# Mutating a minibinder against TonB

The target is the energy transducer TonB from an unclassified Dysgonomonas, possibly one domain of it: MRIFKTTLLILLTTLAINLNAQNEIIINKALEIQCEEDSNEESTEEKPYVFVEQMPSFVGAEMAMVEFIHTNLVYPEEALKEGVQGRIVIRFVVTRDGDLTGITVLRGIGHGCDEEAVRIVESMPRWTPGSQNGVAVPVYYTLIVPFRLPAKDTGVAD

The starting design is a 65-residue minibinder: QPYLYYYEDDEDYFLAAVAKALNNMAEEASKEEILQYIKDYAEKRGVDFEKFKDEAKEFIDKVKQ

In silico complex, binder last:
Amino acid sequence: MRIFKTTLLILLTTLAINLNAQNEIIINKALEIQCEEDSNEESTEEKPYVFVEQMPSFVGAEMAMVEFIHTNLVYPEEALKEGVQGRIVIRFVVTRDGDLTGITVLRGIGHGCDEEAVRIVESMPRWTPGSQNGVAVPVYYTLIVPFRLPAKDTGVAD
Amino acid sequence: QPYLYYYEDDEDYFLAAVAKALNNMAEEASKEEILQYIKDYAEKRGVDFEKFKDEAKEFIDKVKQ
């Protein structure tokens, strides 16, 4: 039992350090769960979750989503003429049924590209919904839609 | 391929950090915690975060009320 006091002290110290970090995570998760409980009861408005155990996903996962965007993107003529390139950041809600709603452009580049990025998201097939404790719930998702033109001659090989 | 094509410059890595933060941080996370997450993610990929700091704050402000 003499070694027990030293082991107990090390254990308590390690536990206290872990509890501080995990308390912030656990408190955040506990507050999220508590809000879900209150909101899910007879509420007519479903407040979307920001983060859940199972995040929503495009069917076929990220590589299928990238291919879908690439295949369906129609470069706007105004953007082509002016050589406009960039990344558009879009946020939307994946509903508990996998539909996409509340599409918002967080960062646009204009020249018709913002509208094209919205059209692409609107054209997506139904997503796999996010879930918390095995229950499908509405979740925010943030997506980047790239608008890139073929590289001009950059002086790189060839 | 197309996915690698999206990561051509520092802005690509920065925006990936933003999307990652917004998709992975708890709703209760403070603006400062989200900002630090974006910074850490971007700097691990060699990005000078000070160049994008104000834009990162704008993204956070749009989603945190």

The target site centers on strands that mix hydrophobic residues (V89, L106, Y141, I144, P146) with polar T142 and the arginines R87, R91 and R107. Loop residues V50, F51, M55 and R148 and helical residues V66 and H70 complete it. The binder meets the strands with helix 1, including L15, A19, L22 and N23, and helix 3, including F59, K62 and V63.

All structures and outcomes here are model predictions, so experiments could show different effects on binding. Each variant mutates the binder and is compared with the baseline, the best design so far.

## N23K

N23K is computed to be strongly unfavorable. In helix 1, N23 lies against target Y141 and T142 and hydrogen-bonds to the T142 backbone. With lysine, the binder cannot be placed reliably. A long, charged side chain probably cannot reproduce the geometry of the short amide.

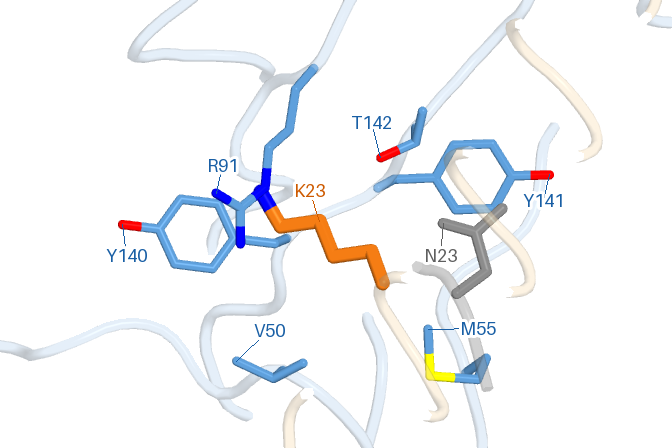
N23K near target Y141 and T142, with the old side chain gray, the new one orange and target residues blue. Dashes in these pictures mark polar contacts in a single prediction; some don't hold up in repeat predictions, and the text doesn't count them.

## Y3R/E11A

With Y3R/E11A, the modelled interface deteriorates. Y3, in the N-terminal loop, touches target E62, while E11 in helix 1 forms a salt bridge with target R107. The variant's position is uncertain. Both mutations make the binder more positive, which may suit this arginine-rich site poorly, but their effects cannot be separated.

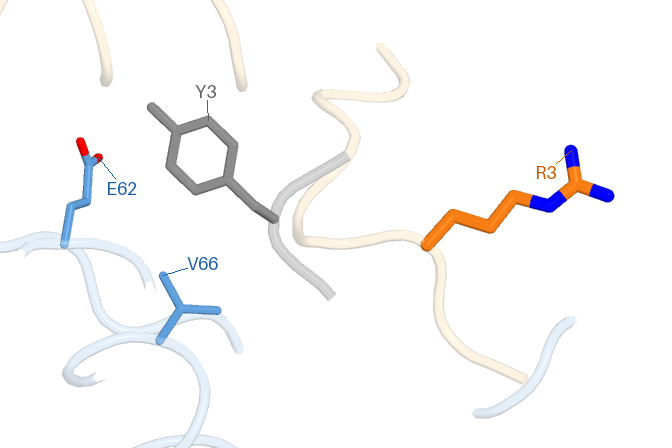
Y3R near target E62 and V66.

## L22F

L22F is computed to be favorable. Leucine in helix 1 contacts only target T142, whereas phenylalanine also reaches target L106 as the binder shifts. The larger ring plausibly buries more nonpolar surface between the two. This variant becomes the baseline.

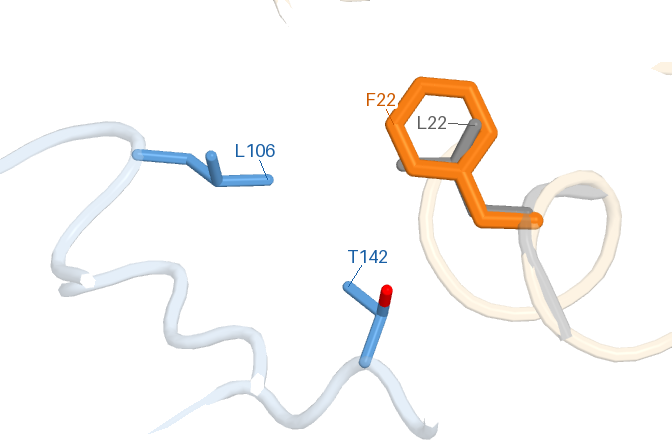
L22F with target L106 and T142.

## N23S

The modelled interface deteriorates with N23S. Serine gives up asparagine's contacts with target Y141 and T142, including the backbone hydrogen bond, and only grazes target F51 and M55. The binder moves, and its A19 loses target I144. Taken with N23K, this suggests that the position needs the right reach as well as polarity.

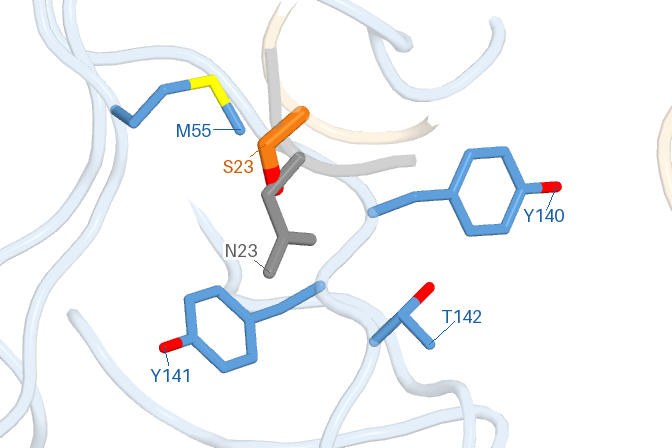
N23S near target M55, Y141 and T142.

## E27W

E27W is computed to be unfavorable. E27, in the loop after helix 1, rests against target V50, and tryptophan leaves the docking uncertain. A large ring might seem a good partner for valine, but this loop may do better with a flexible acid that can stay hydrated.

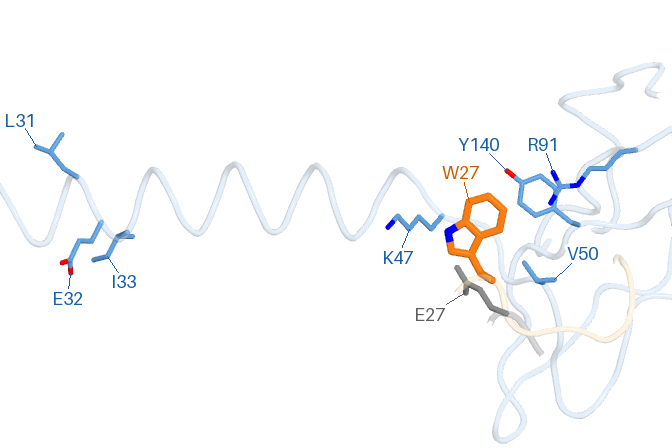
E27W near target K47, V50 and R91.

## E28D/F59A

For E28D/F59A, the modelled interface deteriorates sharply, and no dependable arrangement emerges. Loop residue E28 has no lasting target contact, whereas F59 in helix 3 covers target V89, L106 and R107. Removing most of that hydrophobic side chain is the likelier cause, although the pair does not isolate it.

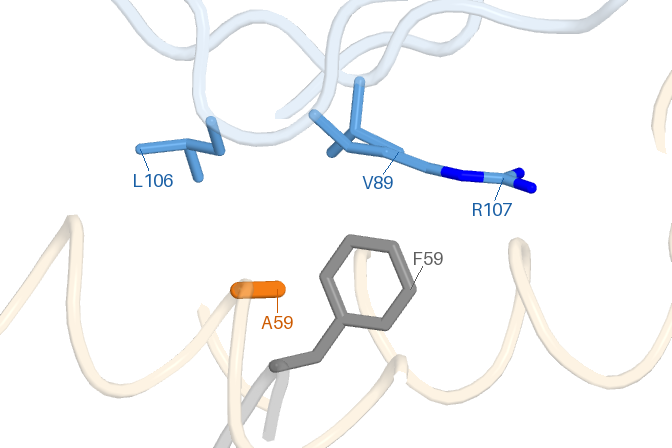
F59A with target V89, L106 and R107.

## E11Q

E11Q is computed to be about neutral. In this baseline, E11 forms salt bridges with target R87 and R107, and glutamine replaces them with a hydrogen bond to R107. A polar contact seems sufficient here, even without the charge. The baseline keeps E11.

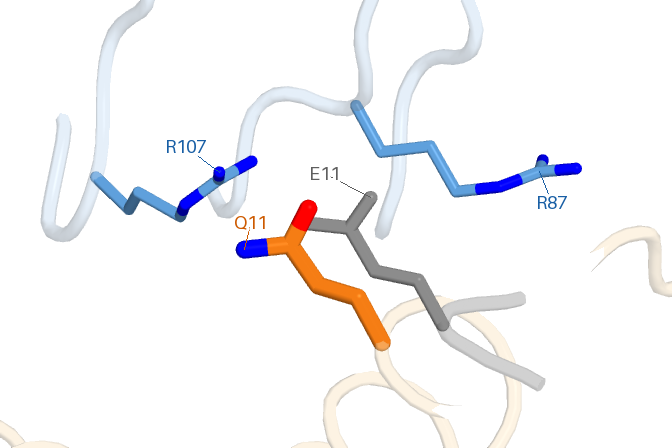
E11Q with target R87 and R107.

## E27H/F59Y

The pair E27H/F59Y is computed to be highly unfavorable. The baseline's contacts, E27 with target V50 and F59 with target V89, L106 and R107, give way to an unresolved placement. Histidine removes the loop's acid, and tyrosine brings a hydroxyl to a largely nonpolar contact. Either could be costly.

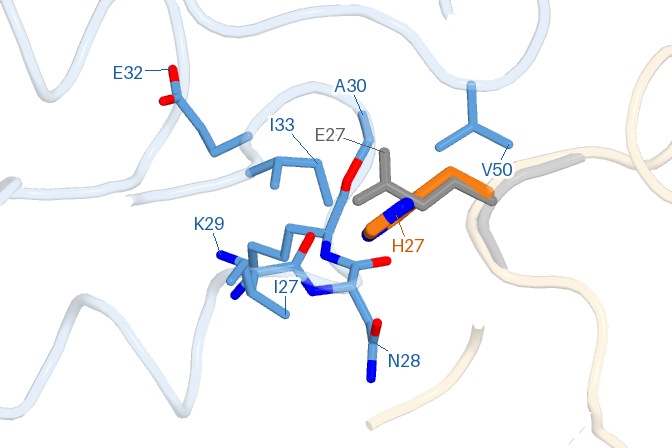
E27H near target I33 and V50.

## D9Y/N24T

D9Y/N24T makes the modelled interface deteriorate greatly. Loop residue D9 forms a salt bridge with target R87, and N24 in helix 1 brushes target F51. The variant has no trustworthy docking. Tyrosine removes a charge pair, while β-branched threonine is an indifferent helix former, so both may contribute.

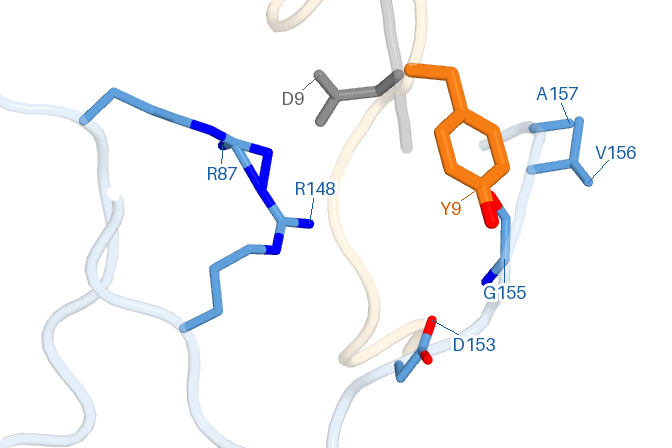
D9Y near target R87 and R148.

## E27I

E27I is computed to be unfavorable. Isoleucine keeps the contact with target V50, though the binder shifts, so the contacts do not explain the decline. As with tryptophan, added hydrophobicity fails to help, perhaps because glutamate's charge or solvation matters.

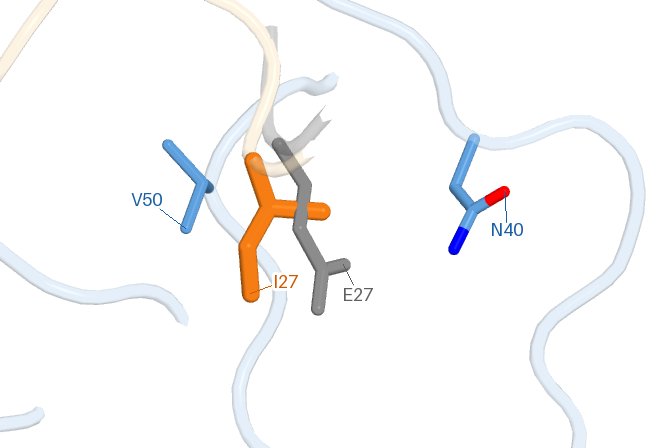
E27I with target N40 and V50.

## P2E

With P2E, the modelled interface is essentially unchanged. Near the N-terminus, proline only skims target H70, and glutamate finds no steady partner. That faint contact appears dispensable, and the baseline stays as it is.

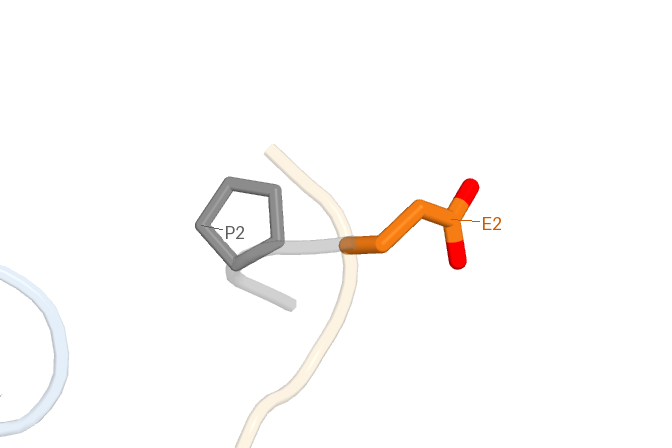
P2E, with no target residue close enough to draw.

## E8I/K62R

E8I/K62R is computed to be very unfavorable, with the binder's location left in doubt. In the baseline, loop residue E8 lies along target R148 and forms a salt bridge with it, and K62 in helix 3 hydrogen-bonds to the backbone of target L106. Isoleucine cannot make the salt bridge, and arginine's broad tip may not fit where lysine's amine does.

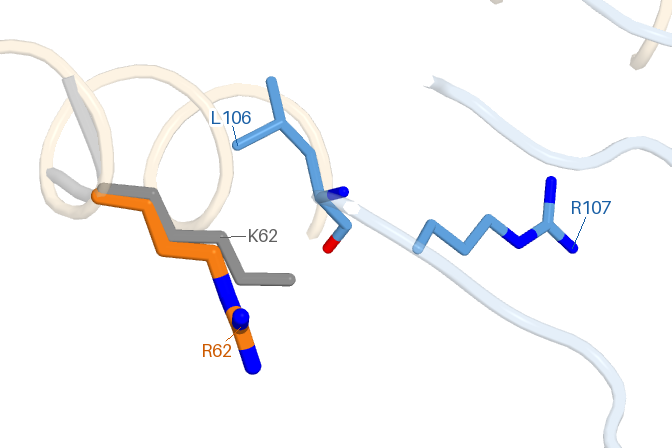
K62R near target L106 and R107.

## V63L

The modelled interface deteriorates when V63L is introduced. Valine in helix 3 sits against target R91, while leucine yields no reliable placement. The chemistry is similar, so leucine's extra length or different branching is the probable difficulty.

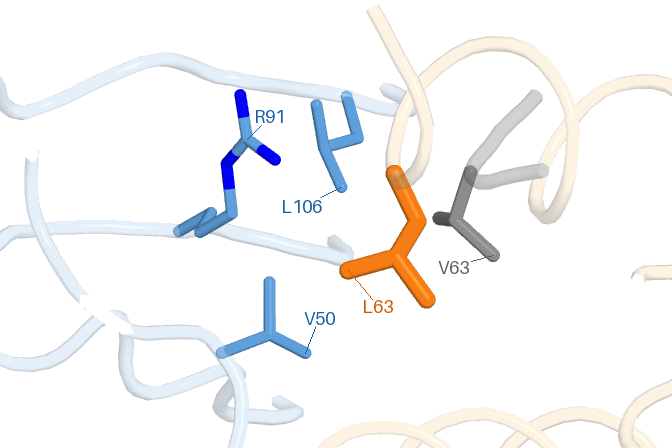
V63L with target V50, R91 and L106.

## Q1S/A26P

With Q1S/A26P, the modelled interface improves greatly. The contacts do not show why: neither residue at position 1 holds onto the target, and both alanine and proline at 26 just brush target F51. Proline might stiffen the loop after helix 1, but neither mutation is tested alone. Both enter the baseline.

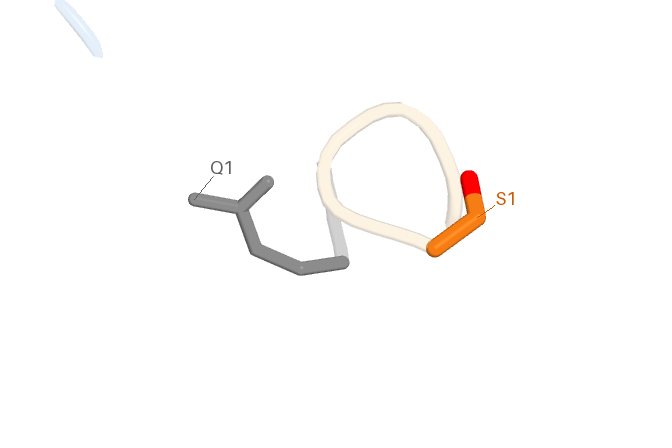
Q1S, with no target residue near enough to show.

## Y3F/A19Y

Y3F/A19Y is computed to be strongly unfavorable. Y3 has a faint contact with target V66, and A19 in helix 1 fits against target I144. In the repositioned variant, F3 takes over I144, while Y19 lies against target Y141 and hydrogen-bonds to it and to target E62. Binder E8 also gains a salt bridge with target R87. These new contacts do not compensate, possibly because a bulky residue at 19 displaces the helix.

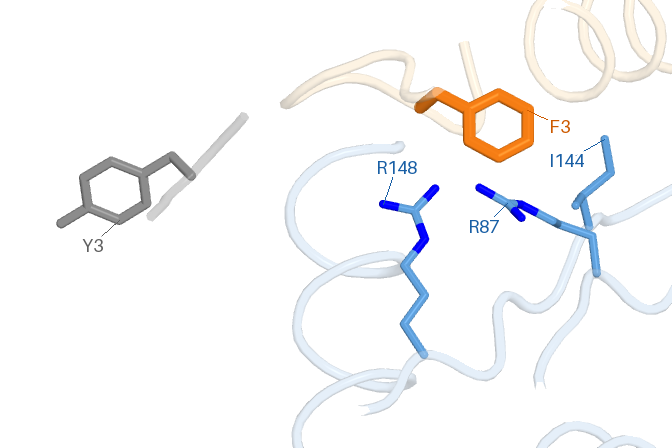
Y3F with target R87, I144 and R148.

## F22Y/K62M

The modelled interface deteriorates severely with F22Y/K62M, and the binder docks differently. Y22 keeps target T142 but loses phenylalanine's contact with target L106. M62 lies against target V89 and R107, abandoning lysine's contact with L106 and its backbone hydrogen bond. Both positions let go of L106, which suggests that this residue is an anchor.

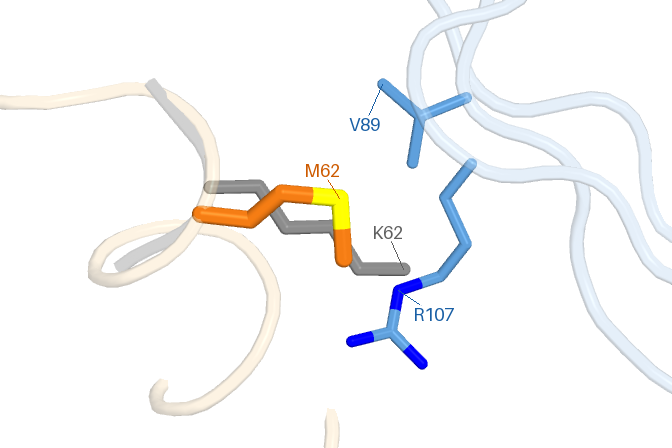
K62M with target V89 and R107.

## F59L

F59L is computed to be favorable. Phenylalanine touches target V89, L106 and R107, while leucine touches only L106, so the gain is not explained by added contact. A medium-sized aliphatic side chain may let helix 3 settle more comfortably, retaining hydrophobic bulk that alanine lacks without tyrosine's hydroxyl. L59 is carried forward.

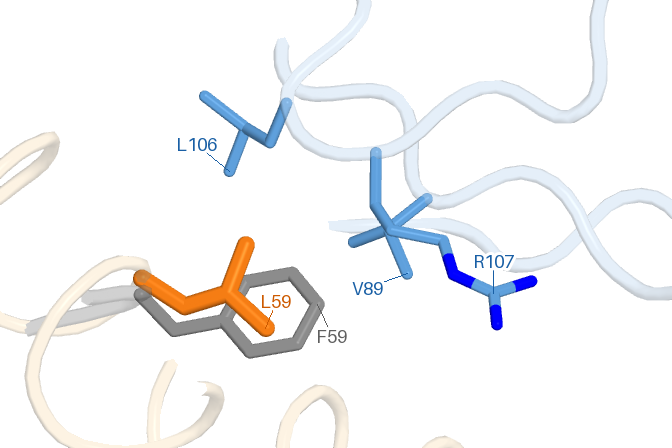
F59L with target V89, L106 and R107.

## P2M/E55K

P2M/E55K is computed to be markedly unfavorable. P2 has no steady contact in this baseline, and methionine merely grazes target H70. In helix 3, E55K turns a salt bridge with target R107 into two neighboring positive charges. Repulsion is the likely cause, especially as position 2 tolerates glutamate, though E55K is not tested alone.

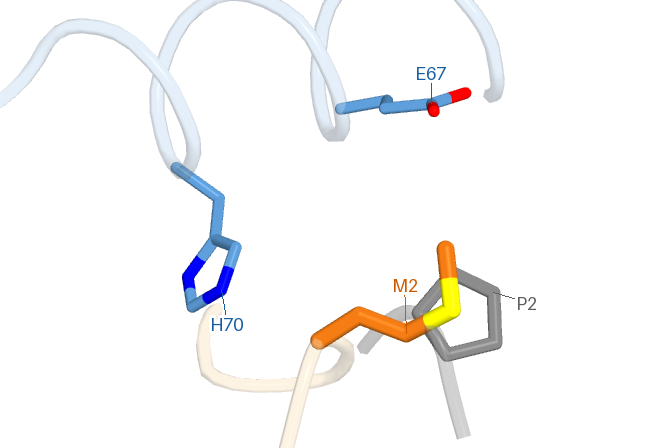
P2M near target E67 and H70.

## Y7F/K62A

With Y7F/K62A, the modelled interface deteriorates steeply. Loop residue Y7 has no stable partner, while F7 reaches target M63. A62 touches target R107 but loses lysine's contact and hydrogen bond with target L106.

The binder also shifts: its E8 leaves target R148, its E11 trades the salt bridge with target R107 for one with R148 and touches R87, and its L15 meets target P146. All three K62 replacements fare badly, which points to a role for lysine, although each comes with a second mutation.

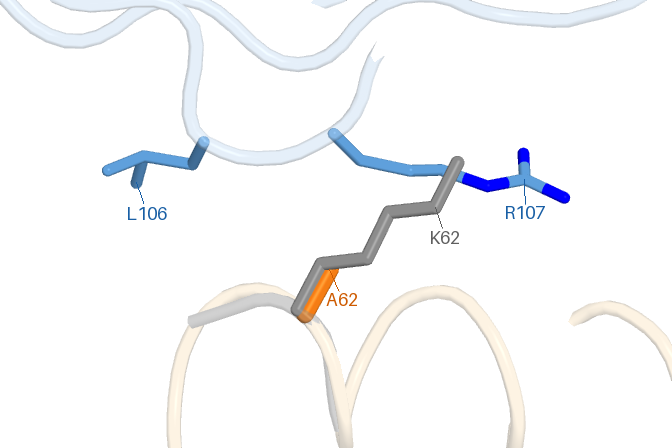
K62A with target L106 and R107.

## The final design

The best design carries Q1S/L22F/A26P/F59L: SPYLYYYEDDEDYFLAAVAKAFNNMPEEASKEEILQYIKDYAEKRGVDFEKFKDEAKELIDKVKQ

Its modelled interface is greatly improved over the start and is predicted with confidence.

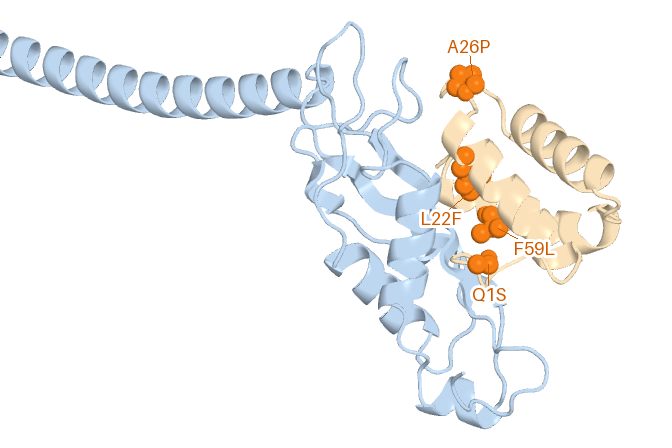
The final complex, with the target pale blue, the binder pale orange and side chains that differ from the start as orange spheres.

## What this target wants from a binder

The predictions favor hydrophobic side chains of the right size around target L106. Binder F22 spans target L106 and T142, L59 meets L106, and compact V63 touches L106 and R91. Nearby, the small binder residue A19 fits against target I144, and L15 lies against target R87.

They also favor two hydrogen bonds to the target backbone, from binder N23 to T142 and from binder K62 to L106. The evidence is firmer for asparagine, whose replacements are tested alone.

The target's arginines are matched by binder acids: E8 with R148, D12 beside R87, and E11 and E55 with R107, although glutamine serves about as well at 11. In the binder's loops, Y3, Y5 and Y6 meet target V66, P146 and R148, respectively, and E27 meets target V50. S1 and P26 are favored as a pair, for reasons the contacts leave open.

The predictions argue against lysine or serine at binder position 23, hydrophobic replacements at 27 and leucine at 63. Paired mutations also caution against bulk at 19, alanine at 59, hydroxyl groups on the rings at 22 and 59, loss of the acids at 8 and 9, replacement of K62, and a positive charge at 55 facing target R107.